# Reviewing a nanobody interface on a family 2 glycosyl transferase

The surface this nanobody (VHH) covers is a mostly helical patch on a family 2 glycosyl transferase from Hyphomicrobiales. It mixes alanine, valine and leucine side chains with a histidine and several charged groups. Every structure and binding outcome described here comes from prediction, and none has been measured.

Target sequence: MVTFLFFTRNDSAALAHSLVPLVHDAVEGHVSEVVVADSGSTDSTADLADAAGCRMVQLPETSLRDVVAGARADWIVVLEPGARLAEGWHNAVMDHVMRPESAAACFRPARKGGWFARIFRSVAARRGPLARGLVIARAQALANLSANARSGEDLIRGLALKVLDAEIEPAPKD

Starting nanobody: EVQLVESGGGLVQAGGSLRLSCVASGITISDYQMAWYRQPPGNERDWVATIEGSVILYADSVKGRFTVSRDNAKNTLYLQMNSLEPEDTATYYCWDGDNDIWGQGTLVTVSS

This is the structural model for those sequences.
């Protein structure tokens, strides 16, 4: 099981898009918790997170180190609000965490065509460093955090990432 | 093109019930994340409920009183509103969360 981590600010609609499939995954026993690290949202982000059973923390009042240290699972999956993992993501993550190397990883972007192509004809996909997600051991994240780390981008900075055999639909570009 | 048309709003006494409808064209609603939002007079638009597949989420303020459903044959999303209170007075909007398309809204006024 894994801890999902989202960084949000005024992302209610995008967060809802990501959270609905995760409710199902949690019922299937693949998700230990969902943590929403929020940077001062004034929209319905908090209401949606609460309705979906997420644990909310406020940045910077809770430091990024404390957010990571407080994760329930030994492995953390960081997603951008609006991103979705394709079916089979859990098996790919479990196969990865069972390997002795414990390397940080990301997902493969979904192929063009089908449902994904329909969505992305309307909105361009994000291309930032977290667009393909981050799978990282909690212990490795804690060891690699700099004193100045404040965001999910800081968690991924400088890491060599293995690409897992599972697809992600990246969040739409704003 | 995608269109969402809400109907069923009106004036109702506190404690009463209304059912709102949202008829969709250009999409099949069962394939998308759909939601209800409301905008009280002079206020920001508030989230009410979200539905996708078998998952339905409700804002705390409406949980137990409002029910979302859909009729796939009619391509219609419903909001059953029971035990209405004056603070439920708002323009209600249907929203396609995947395409970011809003309906025109339907006004609900709850009198005391």

Residues are numbered sequentially along each chain, not by an antibody scheme. In the starting model, the binder's CDR2 lays V55 against target V20 and V23, and L57 against target A51 and A52, while its E52 pairs with target R84. Binder Q33 in CDR1 hydrogen-bonds to the backbone of target A16. In CDR3, W95 rests on target A13 and D98 reaches target H17. From the framework, W47 covers target D47, L48 and A51, and D60 lies near target D50.

Each mutant carries one binder substitution and is compared with the parent sequence, meaning the best design up to that point.

## CDR2 and neighboring CDR1

L57Y, in CDR2, reduces predicted binding. The parent's leucine packs against target A51 and A52, whereas the tyrosine mutant has no reliable placement on the target. One possible cost is bringing a hydroxyl group onto a nonpolar patch with little to satisfy it.

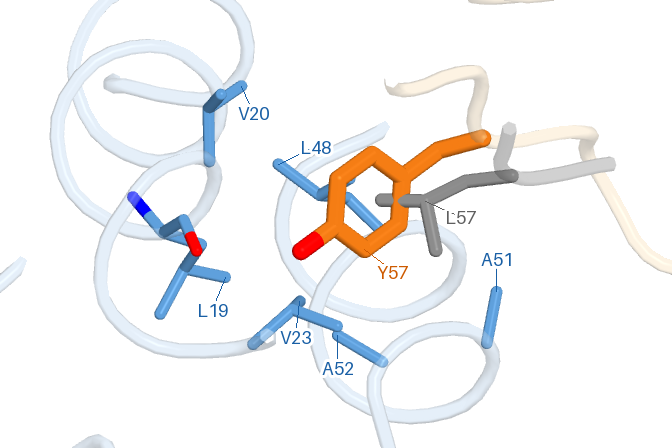
L57Y, with the old side chain in gray, the new one in orange, and target L19, V20, V23, L48, A51 and A52 in blue. The close-ups each come from a single predicted structure, whose polar contacts are dashed; the description keeps to bonds found in a majority of the models.

Y58G, one position along, is disfavored by the calculation. The tyrosine only grazes target A51, yet without it the binding mode becomes uncertain. So light a contact explains little, and glycine may instead loosen the strand that presents CDR2.

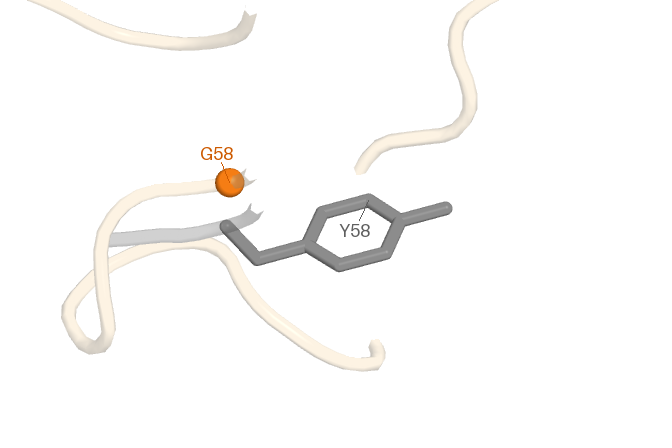
Y58G, with no target residue near enough to be drawn.

With L57Q, predicted binding is reduced. Leucine's packing on target A51 and A52 gives way to a complex that cannot be modelled with confidence. Glutamine's polar amide is probably a poor partner for alanine methyl groups.

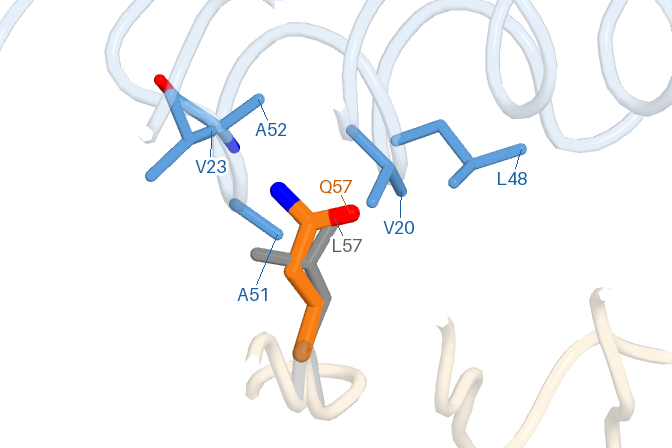
L57Q laid onto the parent's pose, beside target V20, V23, L48, A51 and A52.

The calculation disfavors Y32W, in CDR1. The original tyrosine makes no consistent contact with the target, and the tryptophan mutant finds no dependable pose, so the contacts do not explain this result.

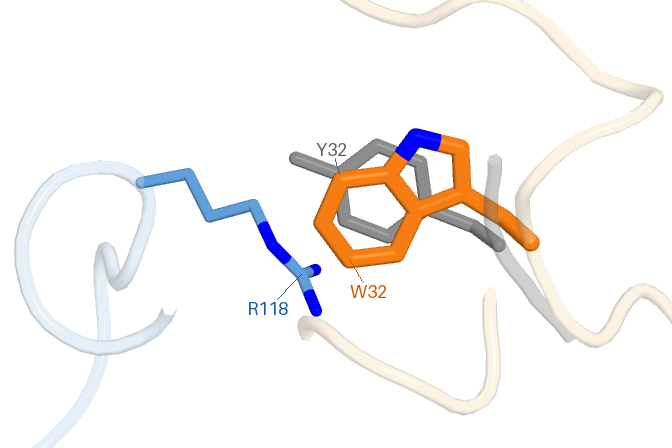
Y32W, shown with target R118.

E52V, in CDR2, lowers predicted binding. The glutamate both lies against target V20 and forms a salt bridge with target R84, while the mutant's docking is unresolved. Valine offers a nonpolar surface but no charge, which suggests that the salt bridge is missed.

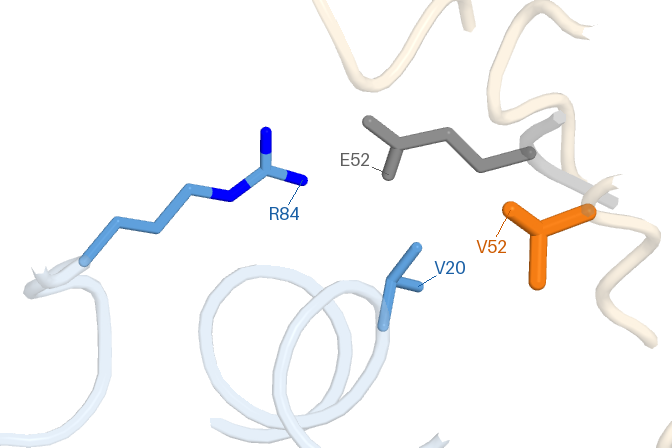
E52V, shown with target V20 and R84.

L57T is disfavored by the calculation. No well-defined arrangement replaces the leucine's contact with target A51 and A52. Threonine is shorter and partly polar, so it likely covers this patch less well.

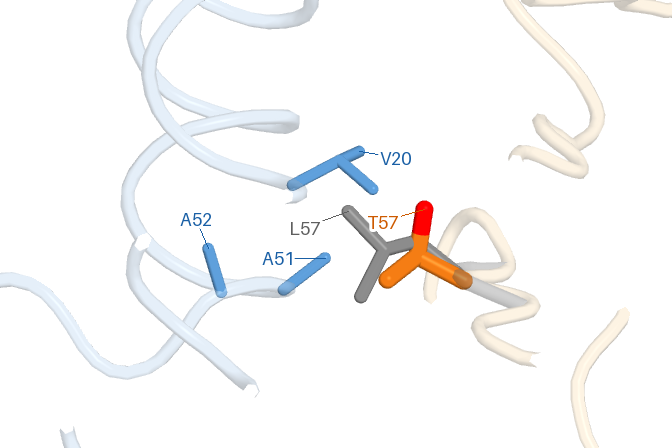
L57T laid onto the parent's pose, near target V20, A51 and A52.

For L57K, predicted binding falls. Where leucine sits on the target's alanines, the lysine mutant cannot be placed reliably. Lysine has a long hydrocarbon stem, but its charged tip would presumably be costly to withdraw from water here. The starting design remains the parent sequence.

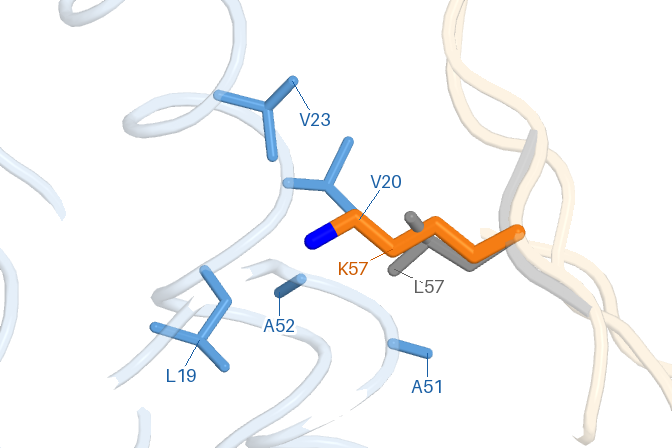
L57K laid onto the parent's pose, with target L19, V20, V23, A51 and A52.

## CDR3 beside target H17

D98N improves predicted binding. The aspartate hydrogen-bonds to target H17 and packs against target I119, whereas the asparagine merely brushes H17, so the direct contacts do not account for the gain. The side chains are nearly the same shape, and a neutral amide may be easier to accommodate than a carboxylate near the target's hydrophobic residues. D98N is carried forward into the parent sequence.

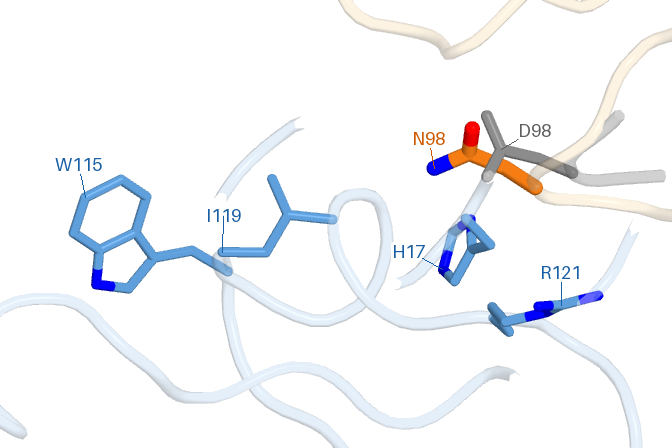
D98N, shown with target H17, W115, I119 and R121.

## CDR2 across the target helices

E52A is strongly disfavored by the calculation. Alanine has neither the charge that pairs with target R84 nor most of the stem that rests on target V20, and the mutant has no convincing pose. Losing both roles is a plausible cause.

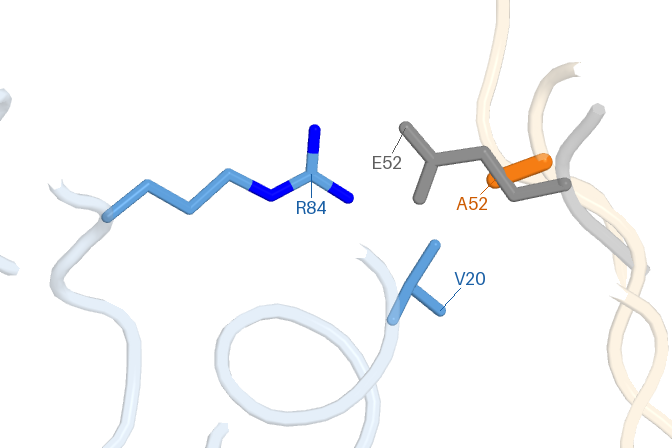
E52A, shown with target V20 and R84.

With L57F, predicted binding is greatly improved. Phenylalanine keeps the leucine's contacts with target A51 and A52 and extends to target L19, V23 and L48, spanning nonpolar faces of neighboring helices. A larger, wholly hydrophobic side chain appears to fill this space better. The contrast with tyrosine points to the hydroxyl as a liability, although that mutant lacks D98N and the comparison is imperfect.

The pose also shifts. Binder Q33 leaves target A16 and hydrogen-bonds to the backbone of target A13, binder W47 trades its backbone hydrogen bond to target S44 for packing on that residue, and binder E52 gains a hydrogen bond to target H17. These adjustments may contribute to the gain. The parent sequence now carries L57F+D98N.

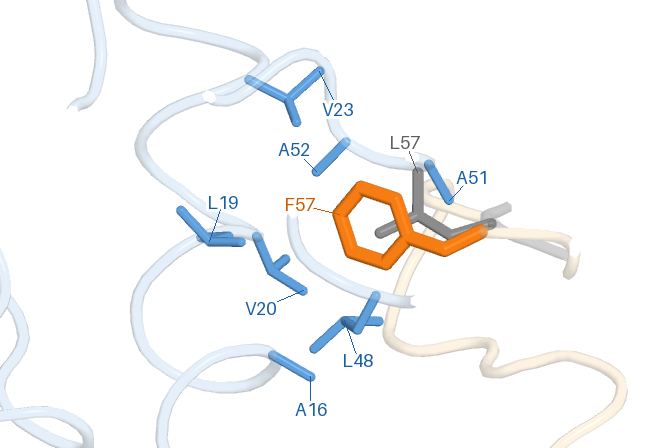
L57F, shown with target A16, L19, V20, V23, L48, A51 and A52.

E52H sharply reduces predicted binding. In this parent the glutamate engages target H17, V20 and R84, and with histidine the model no longer settles on a clear complex. Histidine can hydrogen-bond, but its mostly neutral ring probably cannot replace a carboxylate opposite arginine.

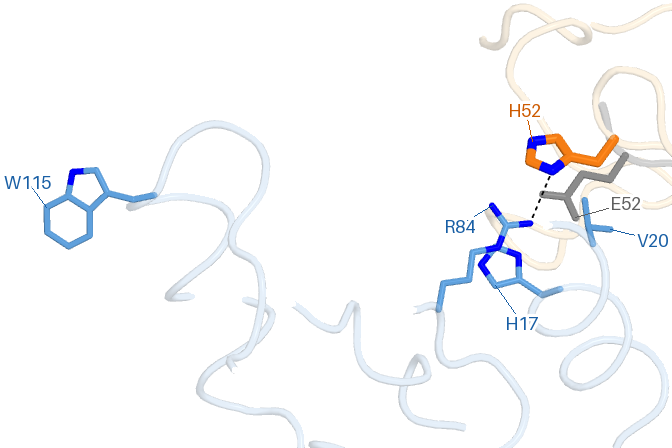
E52H, shown with target H17, V20, R84 and W115.

The calculation heavily disfavors E52T. The glutamate's links to target H17, V20 and R84 give way to an uncertain pose. Threonine's short, uncharged side chain seems unable to bridge these partners despite its hydroxyl.

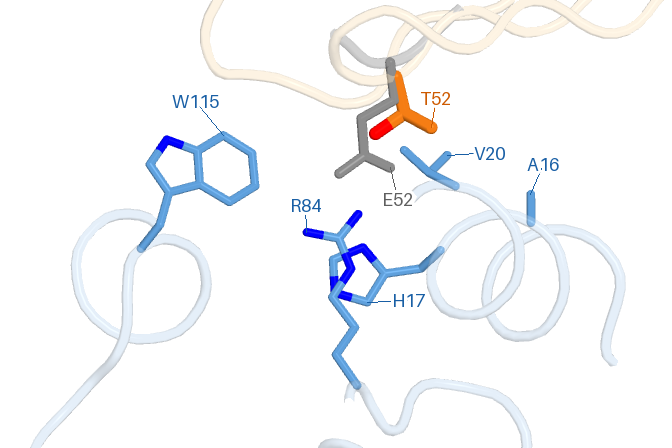
E52T laid onto the parent's pose, with target A16, H17, V20, R84 and W115.

## CDR3 and CDR2 around target H17

G97H, in CDR3, leaves predicted binding essentially unchanged. Glycine has no persistent target contact, while histidine packs against target A13 and H17. Meanwhile binder E52 loses its hydrogen bond to target H17, and binder Q33 moves from target A13 back to A16. The gains and losses may cancel, and the substitution is not kept.

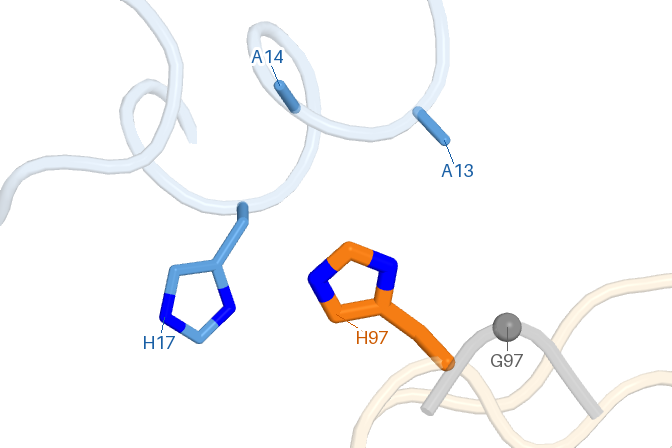
G97H, shown with target A13, A14 and H17.

N99H is neither favored nor disfavored by the calculation. At this CDR3 position, neither asparagine nor histidine holds a lasting contact with the target, which fits the neutral outcome. The parent sequence keeps N99.

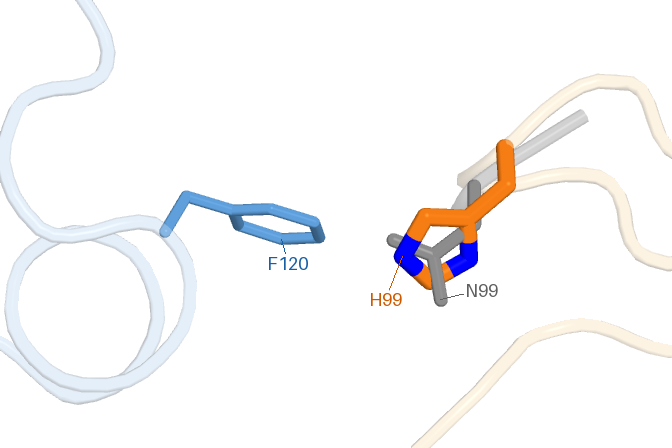
N99H, shown with target F120.

For E52K, in CDR2, predicted binding is greatly reduced. The parent's glutamate touches target H17, V20 and R84, but the lysine mutant has no trustworthy placement. Reversing the charge would set a cation opposite the arginine, likely turning attraction into repulsion.

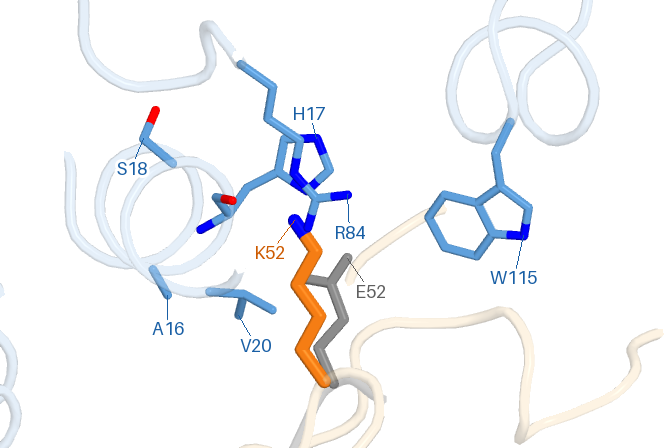
E52K laid onto the parent's pose, with target A16, H17, S18, V20, R84 and W115.

N98D, which restores the starting residue in CDR3, is strongly disfavored by the calculation. In the current pose the asparagine only skims target I119 and F120, and the aspartate only skims target H17. Such faint contacts do not explain so large an effect, though the result again suggests that negative charge is unwelcome here. It also shows that the predicted preference for asparagine holds with either leucine or phenylalanine at binder position 57.

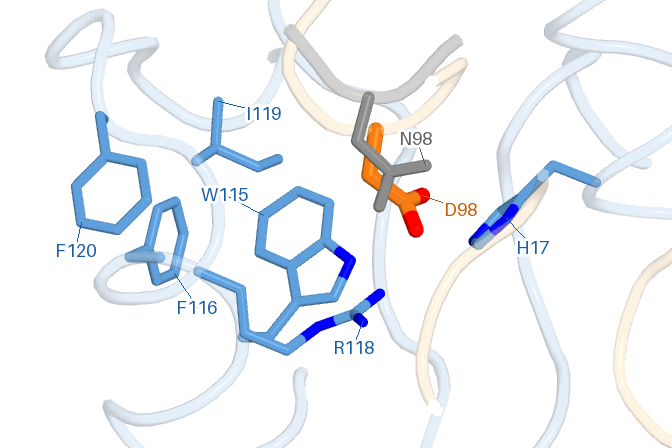
N98D, shown with target H17, W115, F116, R118, I119 and F120.

## The interface as a whole

The best design overall is L57F+D98N. Its predicted binding is greatly improved over the start, and its modelled interface is of moderate confidence.

Final nanobody: EVQLVESGGGLVQAGGSLRLSCVASGITISDYQMAWYRQPPGNERDWVATIEGSVIFYADSVKGRFTVSRDNAKNTLYLQMNSLEPEDTATYYCWDGNNDIWGQGTLVTVSS

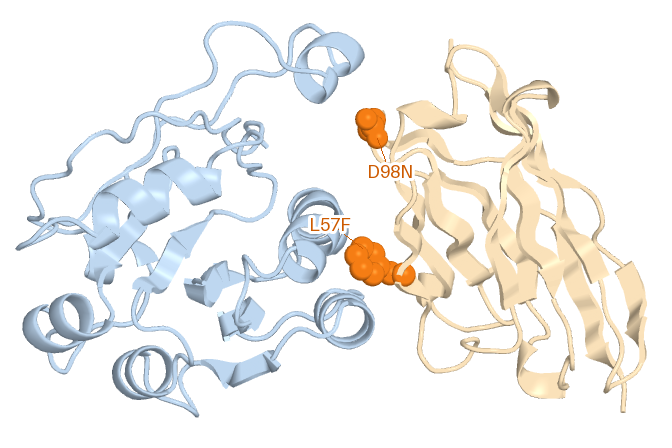
The whole final complex, with the target in pale blue, the binder in pale orange, and the side chains changed by L57F+D98N as orange spheres.

The predictions favor a binder anchored through CDR2. At binder position 57 they prefer phenylalanine, a large nonpolar side chain that reaches target L19, V23, L48, A51 and A52. At binder position 52 they prefer glutamate, whose length and negative charge appear to serve target H17, V20 and R84 together. In CDR3 they prefer neutral asparagine to aspartate at position 98, despite its light contact.

Binder Q33, W47, V55 and W95 complete the modelled interface, but no mutant tests them, nor the possible repulsion between binder D60 and target D50. Histidine at binder position 97 or 99 brings no predicted gain. The binder changes to avoid, according to the calculation, are polar or charged groups at 57 (including tyrosine's hydroxyl), loss or reversal of the charge at 52, aspartate at 98, glycine at 58 and tryptophan at 32.